A lone tryptophan ends the chain of small ribosomal subunit protein uS8 from Opitutus terrae. Its broad ring belongs to a site that also takes in neighboring strands, a leucine-bearing loop and two positive charges on a helix.

The target sequence is: MTDPISDFLTRLRNASKARQAETTSPHSKLREAIAAILKAEGYIADYKDGTDAAGHKTLVVALKYVDSAPAITGLTRVSTPGRRLYYSYQEIPRVLNGLGISIVSTSRGLMKDADCRRNKAGGELICNVW

The starting design, a helical minibinder of 77 residues, is: DSAKILQTLDEFLQLTMKNGPTKKVIEKGRELFGKLRDDASELVIIFQRFIKKAEGEGQENLTEAFKEILEYVESLQ

The two are predicted to dock like this:
């Protein structure tokens, strides 16, 4: 039993620590939605669709570095397929008093914790980014 | 590892927000991060980044506290 999102987050973390320009993972709408938030929040430079040698759709993430340090300091998988964790918008914990973010899967799509509070939308806490 | 580092950062941050960057808070921070000596090079990078974030947001107490701990962690290398 695999956790595709944990795999995606691990690829991002490992590539950042290795100072790679890009990393590639299988594509999915959920992975793409996570990448969109990471880009909007300044944790990655960009993302795009790709295709592997077998013709399968991939997600290519361009990693971001600020002053020679990875923009991604850490990524923690919170909710997993075997143990899902749900929070109301009031219960979502702050990551490092706002210096990081949480990504939450709500009925209106993925959004960061601050947007959850603004929109009064709770959901499944996917990961913490910092 | 990332989970332990995040927990330690959060603990120190909570102390700093509650009490300010007092001598006692800084001493506690040195104790906490001293236990992570094997991660010192990673911690230097983390604190350099978070100092910039805190400065950009005008969080002077956090900025001061992080700078004190950065000096300590640099000494562990």
């Amino acid at each position: 039993m695999t956790d595709p999102i944990s795999d995606f987050l691990t690829r991002l973390r490992n590539a950042s620590k290795a100072r790679q320009a890009e990393t590639t993972s299988p594509h999915s709408k959920l992975r793409e939605a996570i990448a969109a938030i990471l880009k909007a929040e300044g944790y990655i430079a960009d993302y795009k669709d790709g295709t592997d040698a077998a013709g399968h759709k991939t997600l290519v993430v361009a990693l971001k570095y600020v002053d020679s340090a990875p923009a991604i300091t850490g990524l923690t998988r919170v909710s997993t397929p075997g143990r899902r964790l749900y929070y109301s918008y009031q219960e979502i914990p702050r990551v490092l008093n706002g210096l990081g973010i949480s990504i939450v899967s709500t009925s209106r799509g993925l959004m960061k914790d601050a947007d959850c509070r603004r929109n009064k939308a709770g959901g499944e806490l996917i990961c913490n980014v910092w | 590892d990332s989970a332990k580092i995040l927990q330690t950062l959060d603990e120190f941050l909570q102390l700093t927000m509650k009490n300010g960057p007092t001598k006692k808070v800084i001493e506690k921070g040195r104790e906490l991060f001293g236990k992570l000596r094997d991660d010192a090079s990673e911690l230097v990078i983390i604190f350099q980044r978070f100092i910039k974030k805190a400065e950009g947001e005008g969080q002077e107490n956090l900025t001061e506290a992080f700078k004190e701990i950065l000096e300590y962690v640099e000494s562990l290398q």

At the start, the binder's helix 1 lies against target Trp130, Leu96 and Asn97. Helix 3 reaches across to target Lys17, Asp67 and Thr73, while helix 4 meets target Leu99. Every structure here, like every gain, loss or tie, is a computational estimate rather than a measurement.

Round 1: what does Glu42→Arg, a charge reversal in binder helix 3, do?

Prediction: The variant ranks about the same, and the starting design remains the current lead. Glutamate forms a salt bridge with target Lys17, whereas arginine only grazes target Thr73. The bridge to target Asp67 also goes, but new contacts with target Asn97 and Leu99 may compensate.

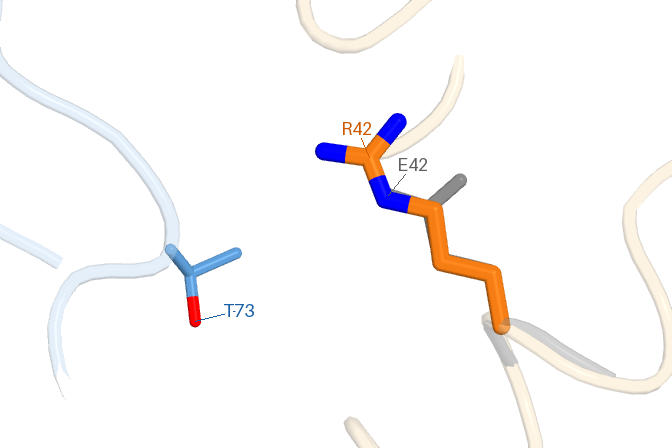
Glu42→Arg near target Thr73, with the old binder laid onto the new pose, the old side chain gray, the new one orange and the target blue. The close-ups each come from a single predicted structure, whose polar contacts are dashed; only those that persist from model to model count as bonds in the text.

Round 2: how do Leu6→Tyr, Phe50→Met and Phe66→Val, in binder helices 1, 3 and 4, fare together?

Prediction: Predicted binding is essentially unchanged, and none is kept. Tyrosine retains leucine's packing against target Leu96 and Trp130, adds Val95 and hydrogen bonds to Asn128. Meanwhile, binder position 50 gives up target Leu96 and Trp130, and position 66 lets go of Leu99. Gains and losses may cancel.

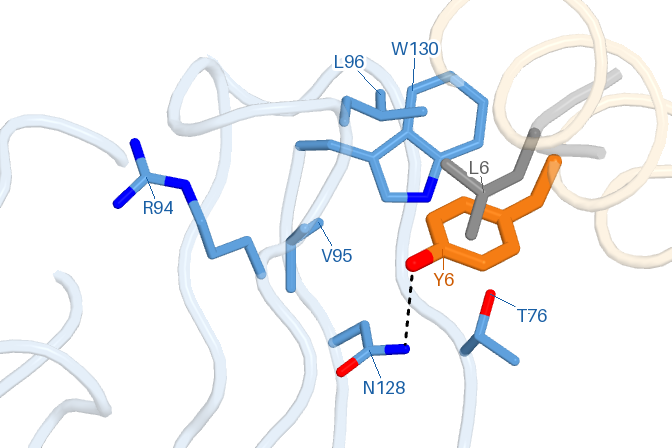
Leu6→Tyr among target Val95, Leu96, Asn128 and Trp130.

Round 3: what comes of Leu62→Met in binder helix 4?

Prediction: Predicted affinity holds about level, so leucine stays. It has no consistent partner, while the longer methionine reaches target Asn97 and Leu99. That extra packing, accompanied by loss of the salt bridge to target Lys17, brings no net benefit.

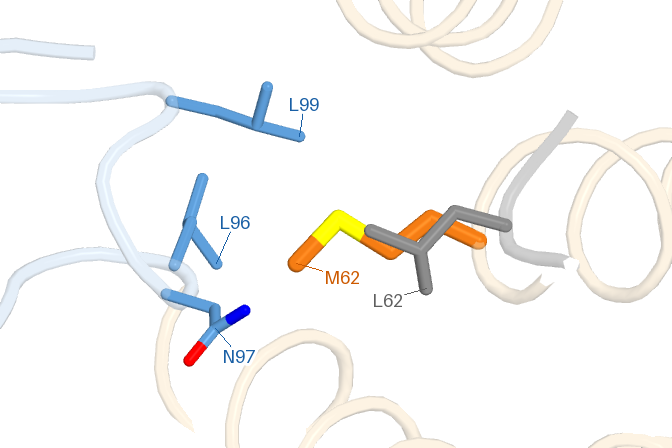
Leu62→Met beside target Leu96, Asn97 and Leu99.

Round 4: how does the binder respond to Lys24→Glu in helix 2?

Prediction: Its rank hardly moves, and the replacement is dropped. Neither side chain makes lasting contact with the target, which probably explains why either charge is tolerated.

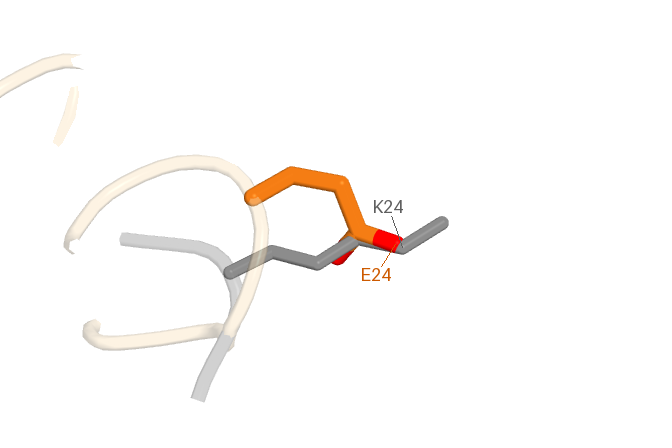
Lys24→Glu, with no target residue near enough to draw.

Round 5: what happens with Leu9→Arg and Leu13→Tyr in binder helix 1, plus Ile46→Val in helix 3?

Prediction: This is a far poorer predicted binder, and the current lead stands. The original side chains cover target Trp130, Leu96, Asn97 and Thr73, but the variant cannot be placed reliably on the target. A charge and a bulky ring may disrupt that largely nonpolar packing, though no single replacement can be blamed.

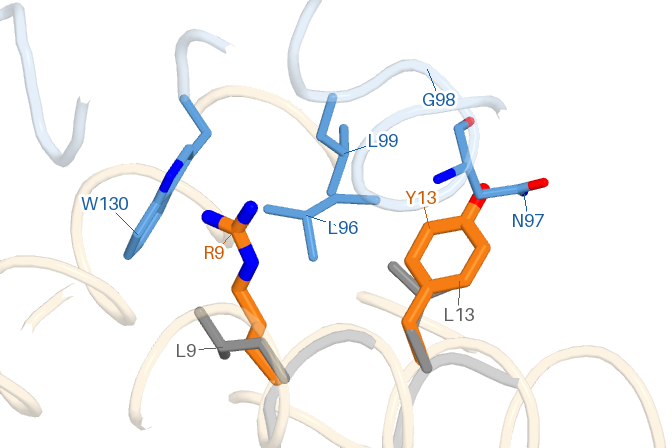
Leu13→Tyr and Leu9→Arg, laid onto the earlier design's pose, near target Leu96, Asn97 and Trp130.

Round 6: what about Ser2→Asp, at the start of binder helix 1?

Prediction: Predicted affinity rises, and this variant becomes the current lead. Serine only brushes target Arg13 and Trp130. Aspartate rests against both, forms a salt bridge with Arg13 and hydrogen bonds to the backbone of target Leu75. Binder Glu42 also picks up a bridge to that arginine. A short, negative side chain seems well suited to fastening this end of the helix beside a positive charge.

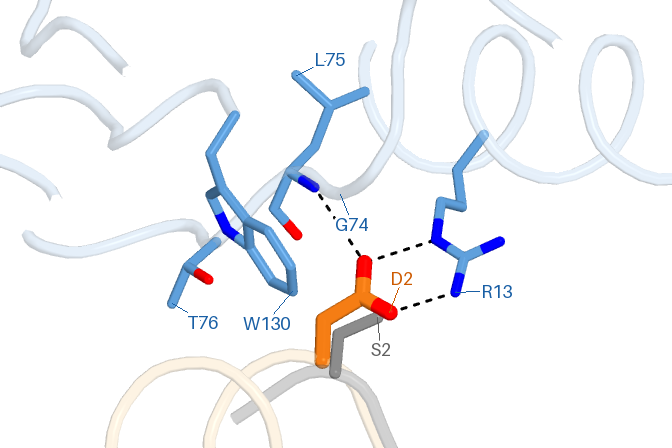
Ser2→Asp with target Arg13, Leu75 and Trp130.

Round 7: where does Leu13→Val, in binder helix 1, leave the design?

Prediction: Predicted binding is greatly improved, and valine joins the current lead. Both side chains sit against target Leu96 and Asn97. Elsewhere, binder Gln59 gains a hydrogen bond to the Asn97 backbone, and binder Leu9 loses touch with Leu96. The smaller valine may let the target loop settle more comfortably, but the contacts alone do not explain so large a gain.

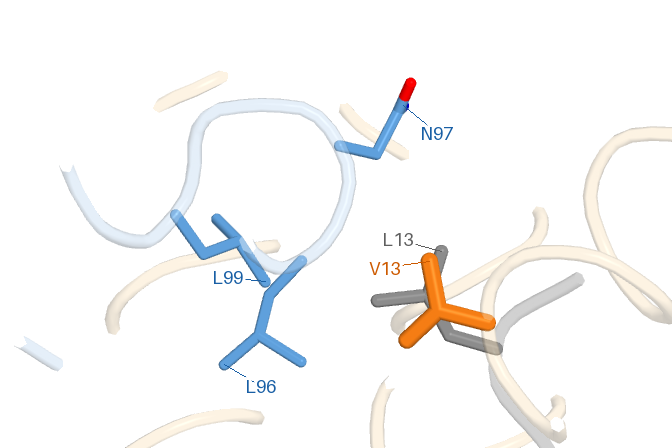
Leu13→Val against target Leu96, Asn97 and Leu99.

Round 8: what is the effect of Leu9→Tyr, one turn back along the same helix?

Prediction: Predicted affinity falls sharply, so leucine is retained. Leucine presses against target Trp130, while tyrosine loses that contact and merely skims target Leu96. Binder Val13 and Phe50 also part from target Asn97 and Thr73, respectively, suggesting that the large ring unsettles the surrounding fit.

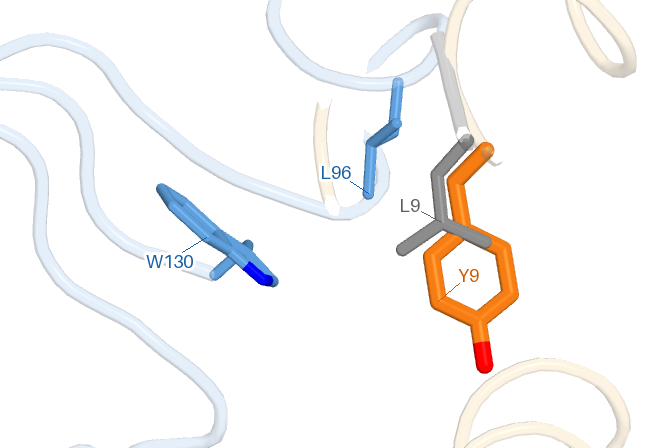
Leu9→Tyr near target Leu96 and Trp130.

Round 9: and Leu9→Phe, the same ring without its hydroxyl?

Prediction: It ranks worse than the current lead and is set aside. Phenylalanine likewise trades packing on target Trp130 for a glancing contact with Leu96. The penalty is smaller than tyrosine's, so the ring's shape probably causes some of the trouble and the polar hydroxyl adds more.

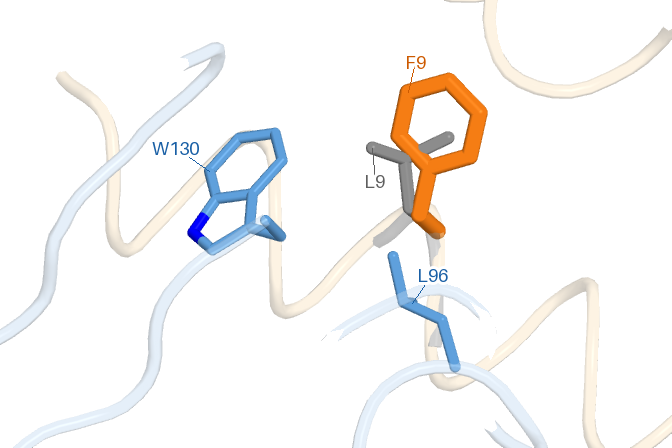
Leu9→Phe near target Leu96 and Trp130.

Round 10: what follows from Leu9→Gln in binder helix 1, with Arg49→Pro and Lys53→Ile in helix 3?

Prediction: The trio is expected to hurt binding badly and is not adopted. In the current lead, Leu9 touches target Trp130, while Arg49 and Lys53 hydrogen bond to the target backbone at Pro70 and Leu99. The variant has no dependable bound arrangement. Proline can distort a helix, isoleucine lacks lysine's hydrogen-bond donor, and glutamine is polar, so any of them could contribute.

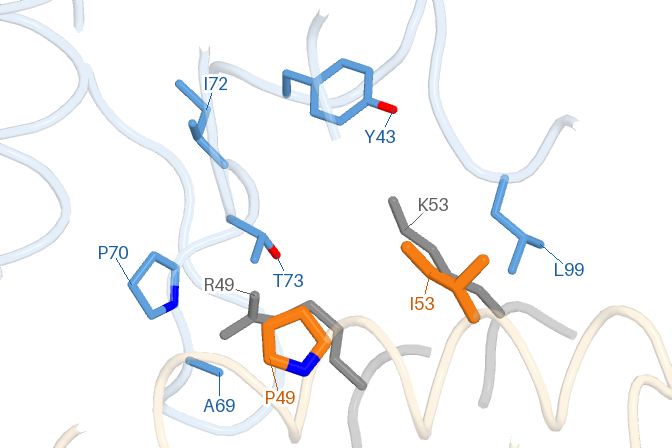
Arg49→Pro and Lys53→Ile with target Tyr43, Pro70, Thr73 and Leu99.

Round 11: how does Phe66→Arg in binder helix 4 play out?

Prediction: Predicted binding is severely reduced, and phenylalanine stays. Its ring lies against target Leu99, whereas with arginine the binder's placement becomes uncertain. A charged group is probably a poor partner for that nonpolar leucine.

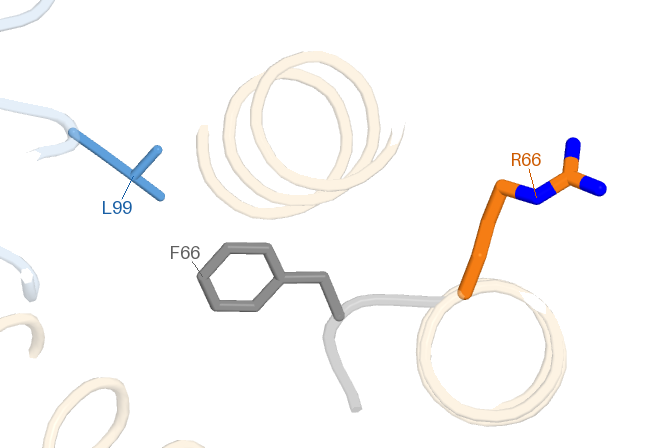
Phe66→Arg, laid onto the earlier design's pose, beside target Leu99.

Round 12: what does Ile5→Val do in binder helix 1?

Prediction: The two designs rank about equally, and isoleucine remains. Both branched side chains contact target Trp130, so isoleucine's extra carbon appears dispensable.

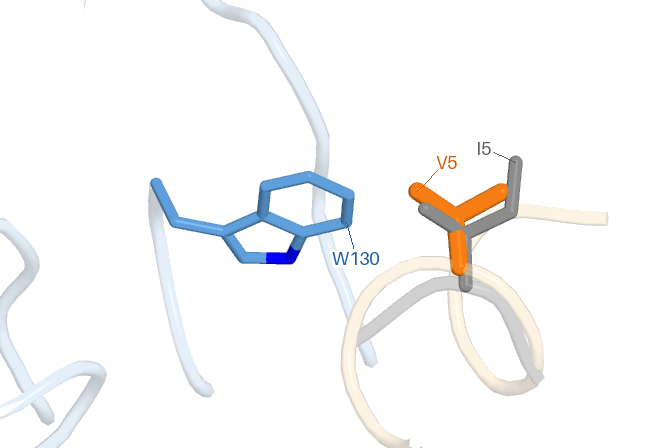
Ile5→Val against target Trp130.

Round 13: what happens when Lys52→Asp reverses a charge in binder helix 3?

Prediction: Predicted affinity is roughly unchanged, and lysine is kept. A salt bridge with target Asp67 gives way to two neighboring negative charges. That would normally be unfavorable, and the contacts do not show why it is tolerated. Perhaps water screens the pair.

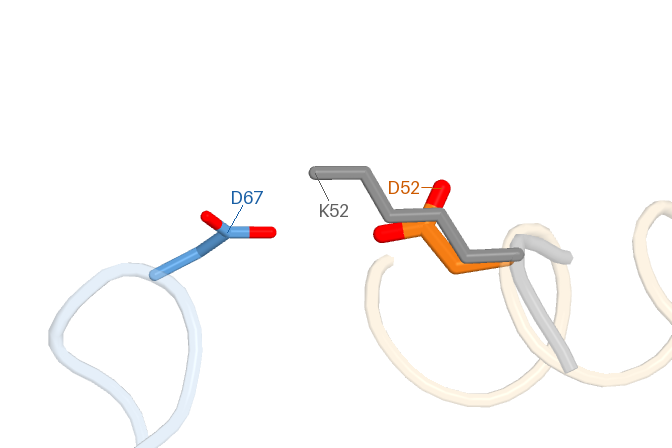
Lys52→Asp next to target Asp67.

Round 14: how does the binder fare with Leu9→Val, Arg49→Ile and Lys52→Met?

Prediction: It is a poorer predicted binder, so all three are discarded. Position 9 shifts from target Trp130 to Leu96. Position 49 swaps its hydrogen bond to the target's Pro70 backbone for packing on Ala69 and Thr73, and position 52 exchanges its bridge to target Asp67 for contact with Val66. Binder Val13 and Phe50 lose contacts too. The new nonpolar packing apparently fails to repay these losses, though the individual effects cannot be separated.

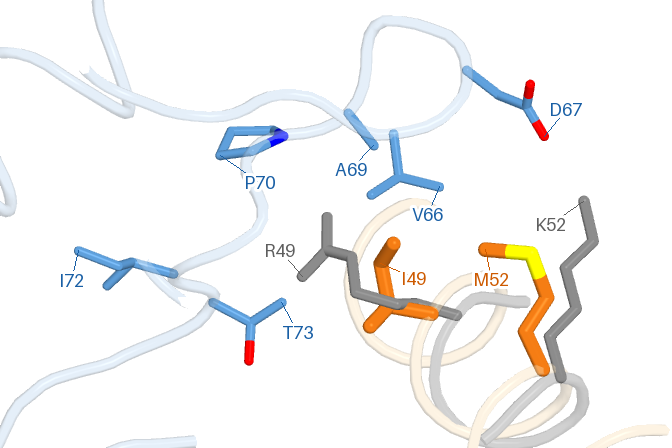
Arg49→Ile and Lys52→Met along target Val66, Asp67, Ala69, Pro70 and Thr73.

Round 15: what comes of Leu6→Met in binder helix 1?

Prediction: Predicted affinity falls, leaving the current lead in place. Leucine nestles among target Leu96, Asn128 and Trp130, and methionine misses Asn128. Binder Asp2 also loses its hydrogen bond to target Leu75. A branched side chain may fill this spot better than a flexible, unbranched one.

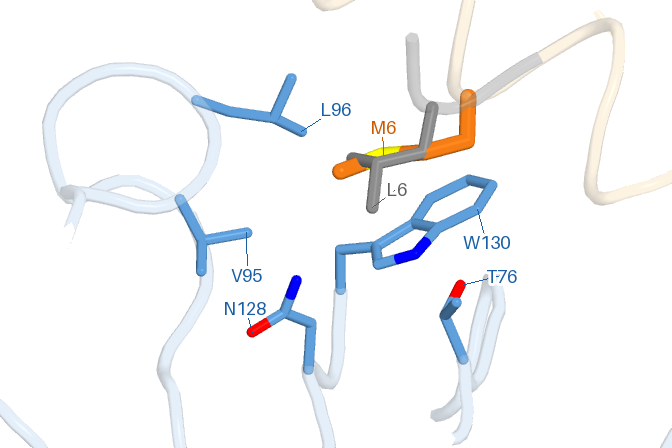
Leu6→Met among target Leu96, Asn128 and Trp130.

Round 16: what does Phe66→Val do on its own?

Prediction: The variant ranks far worse and is not carried forward. Valine fails to maintain the ring's contact with target Leu99, and binder Phe50 comes away from target Thr73 and Trp130. The same replacement is part of the neutral combination in round 2, so its companions there, or the earlier background, may mask the cost.

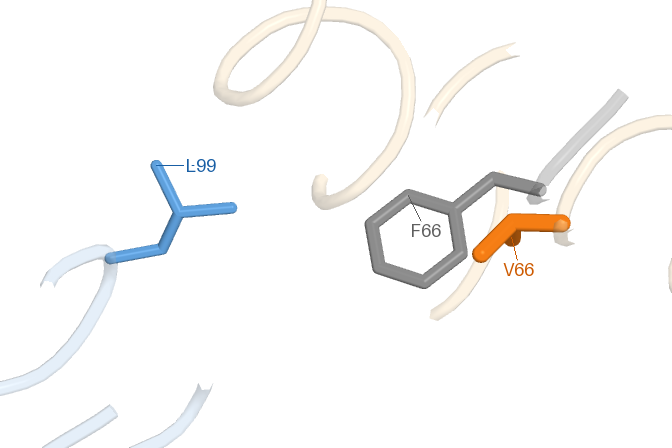
Phe66→Val beside target Leu99.

Round 17: what about Asp10→Gln in binder helix 1, with Phe50→Leu and Glu57→Ala in helix 3?

Prediction: The set is expected to help binding, and all three enter the current lead. Glutamine keeps aspartate's hydrogen bond to the target's Leu96 backbone, adds one to the Arg94 backbone and lies against Val95 and Leu96. Of phenylalanine's target partners, Thr73, Leu96, Leu99 and Trp130, leucine retains only Leu96. Position 57 stays marginal.

Binder Ile5 and Leu9 both leave target Trp130, with Leu9 moving onto Leu96. A closer hold on that part of the loop may outweigh the lost packing, but the credit belongs to the whole set.

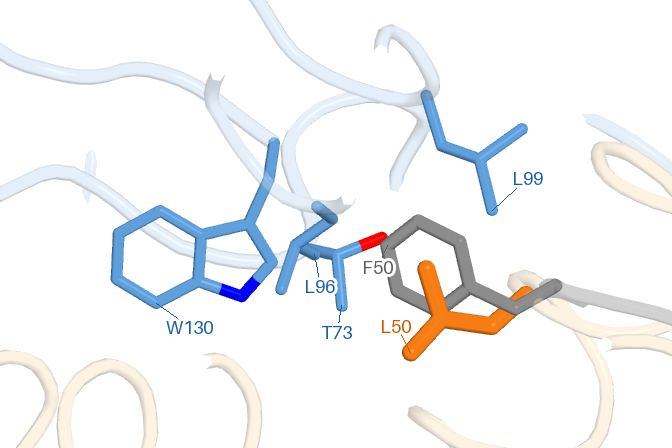
Phe50→Leu with target Thr73, Leu96, Leu99 and Trp130.

Round 18: how do Leu9→Phe, Val13→Leu and Ile46→Met work together in the binder?

Prediction: Predicted binding is reduced, and none is kept. Positions 9 and 13 still meet target Leu96, the latter adding Asn97, and position 46 still meets target Thr73. Binder Phe66, however, loses target Leu99. Extra bulk on helix 1 is a plausible cause, in line with rounds 7 and 9, although methionine may play a part.

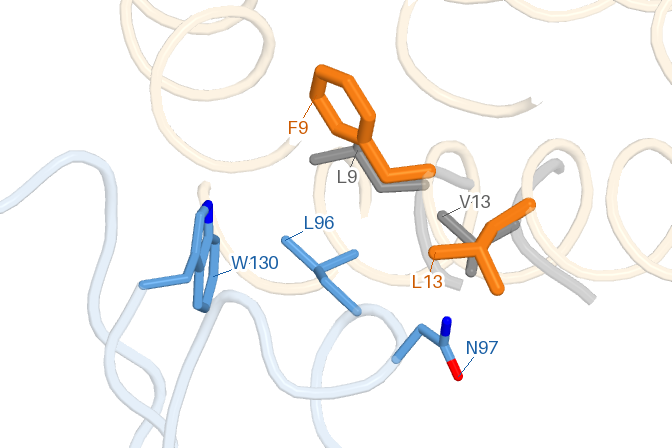
Val13→Leu and Leu9→Phe near target Leu96, Asn97 and Trp130.

The best design overall is the one from round 17, a far better predicted binder than the start, with a confidently modelled interface. It carries Ser2→Asp, Asp10→Gln, Leu13→Val, Phe50→Leu and Glu57→Ala.

Its sequence is: DDAKILQTLQEFVQLTMKNGPTKKVIEKGRELFGKLRDDASELVIIFQRLIKKAEGAGQENLTEAFKEILEYVESLQ

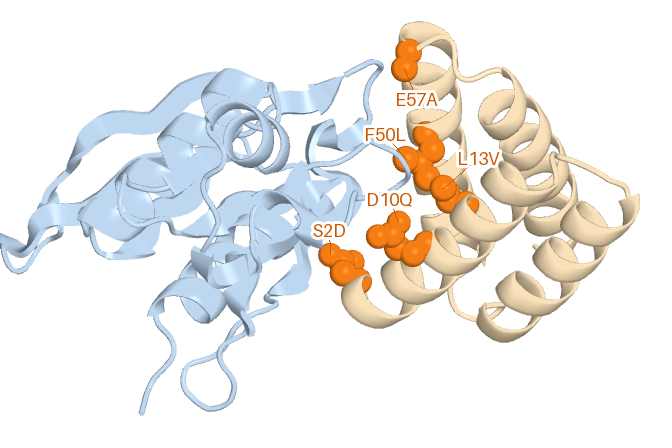
The whole final complex, with the target pale blue, the binder pale orange and side chains that differ from the start as orange spheres.

For this target, the predictions favor closely sized nonpolar side chains around Leu96, Leu99 and Trp130. On the binder, that means leucine at positions 6 and 9, a compact valine at 13 and a large hydrophobic phenylalanine at 66. They also favor aspartate at binder position 2, facing target Arg13. Glutamine at 10, hydrogen bonding to the target loop's backbone, is supported as a package with leucine at 50 and alanine at 57.

The predictions argue against aromatic rings at binder position 9, extra bulk at 13, methionine at 6, and a small or charged residue at 66. Binder Arg49 and Lys53 seem worth keeping, though that evidence comes only from combined replacements. There is more freedom at position 5, which accepts valine, and at 24, 42 and 52, where reversing the charge leaves predicted binding about the same.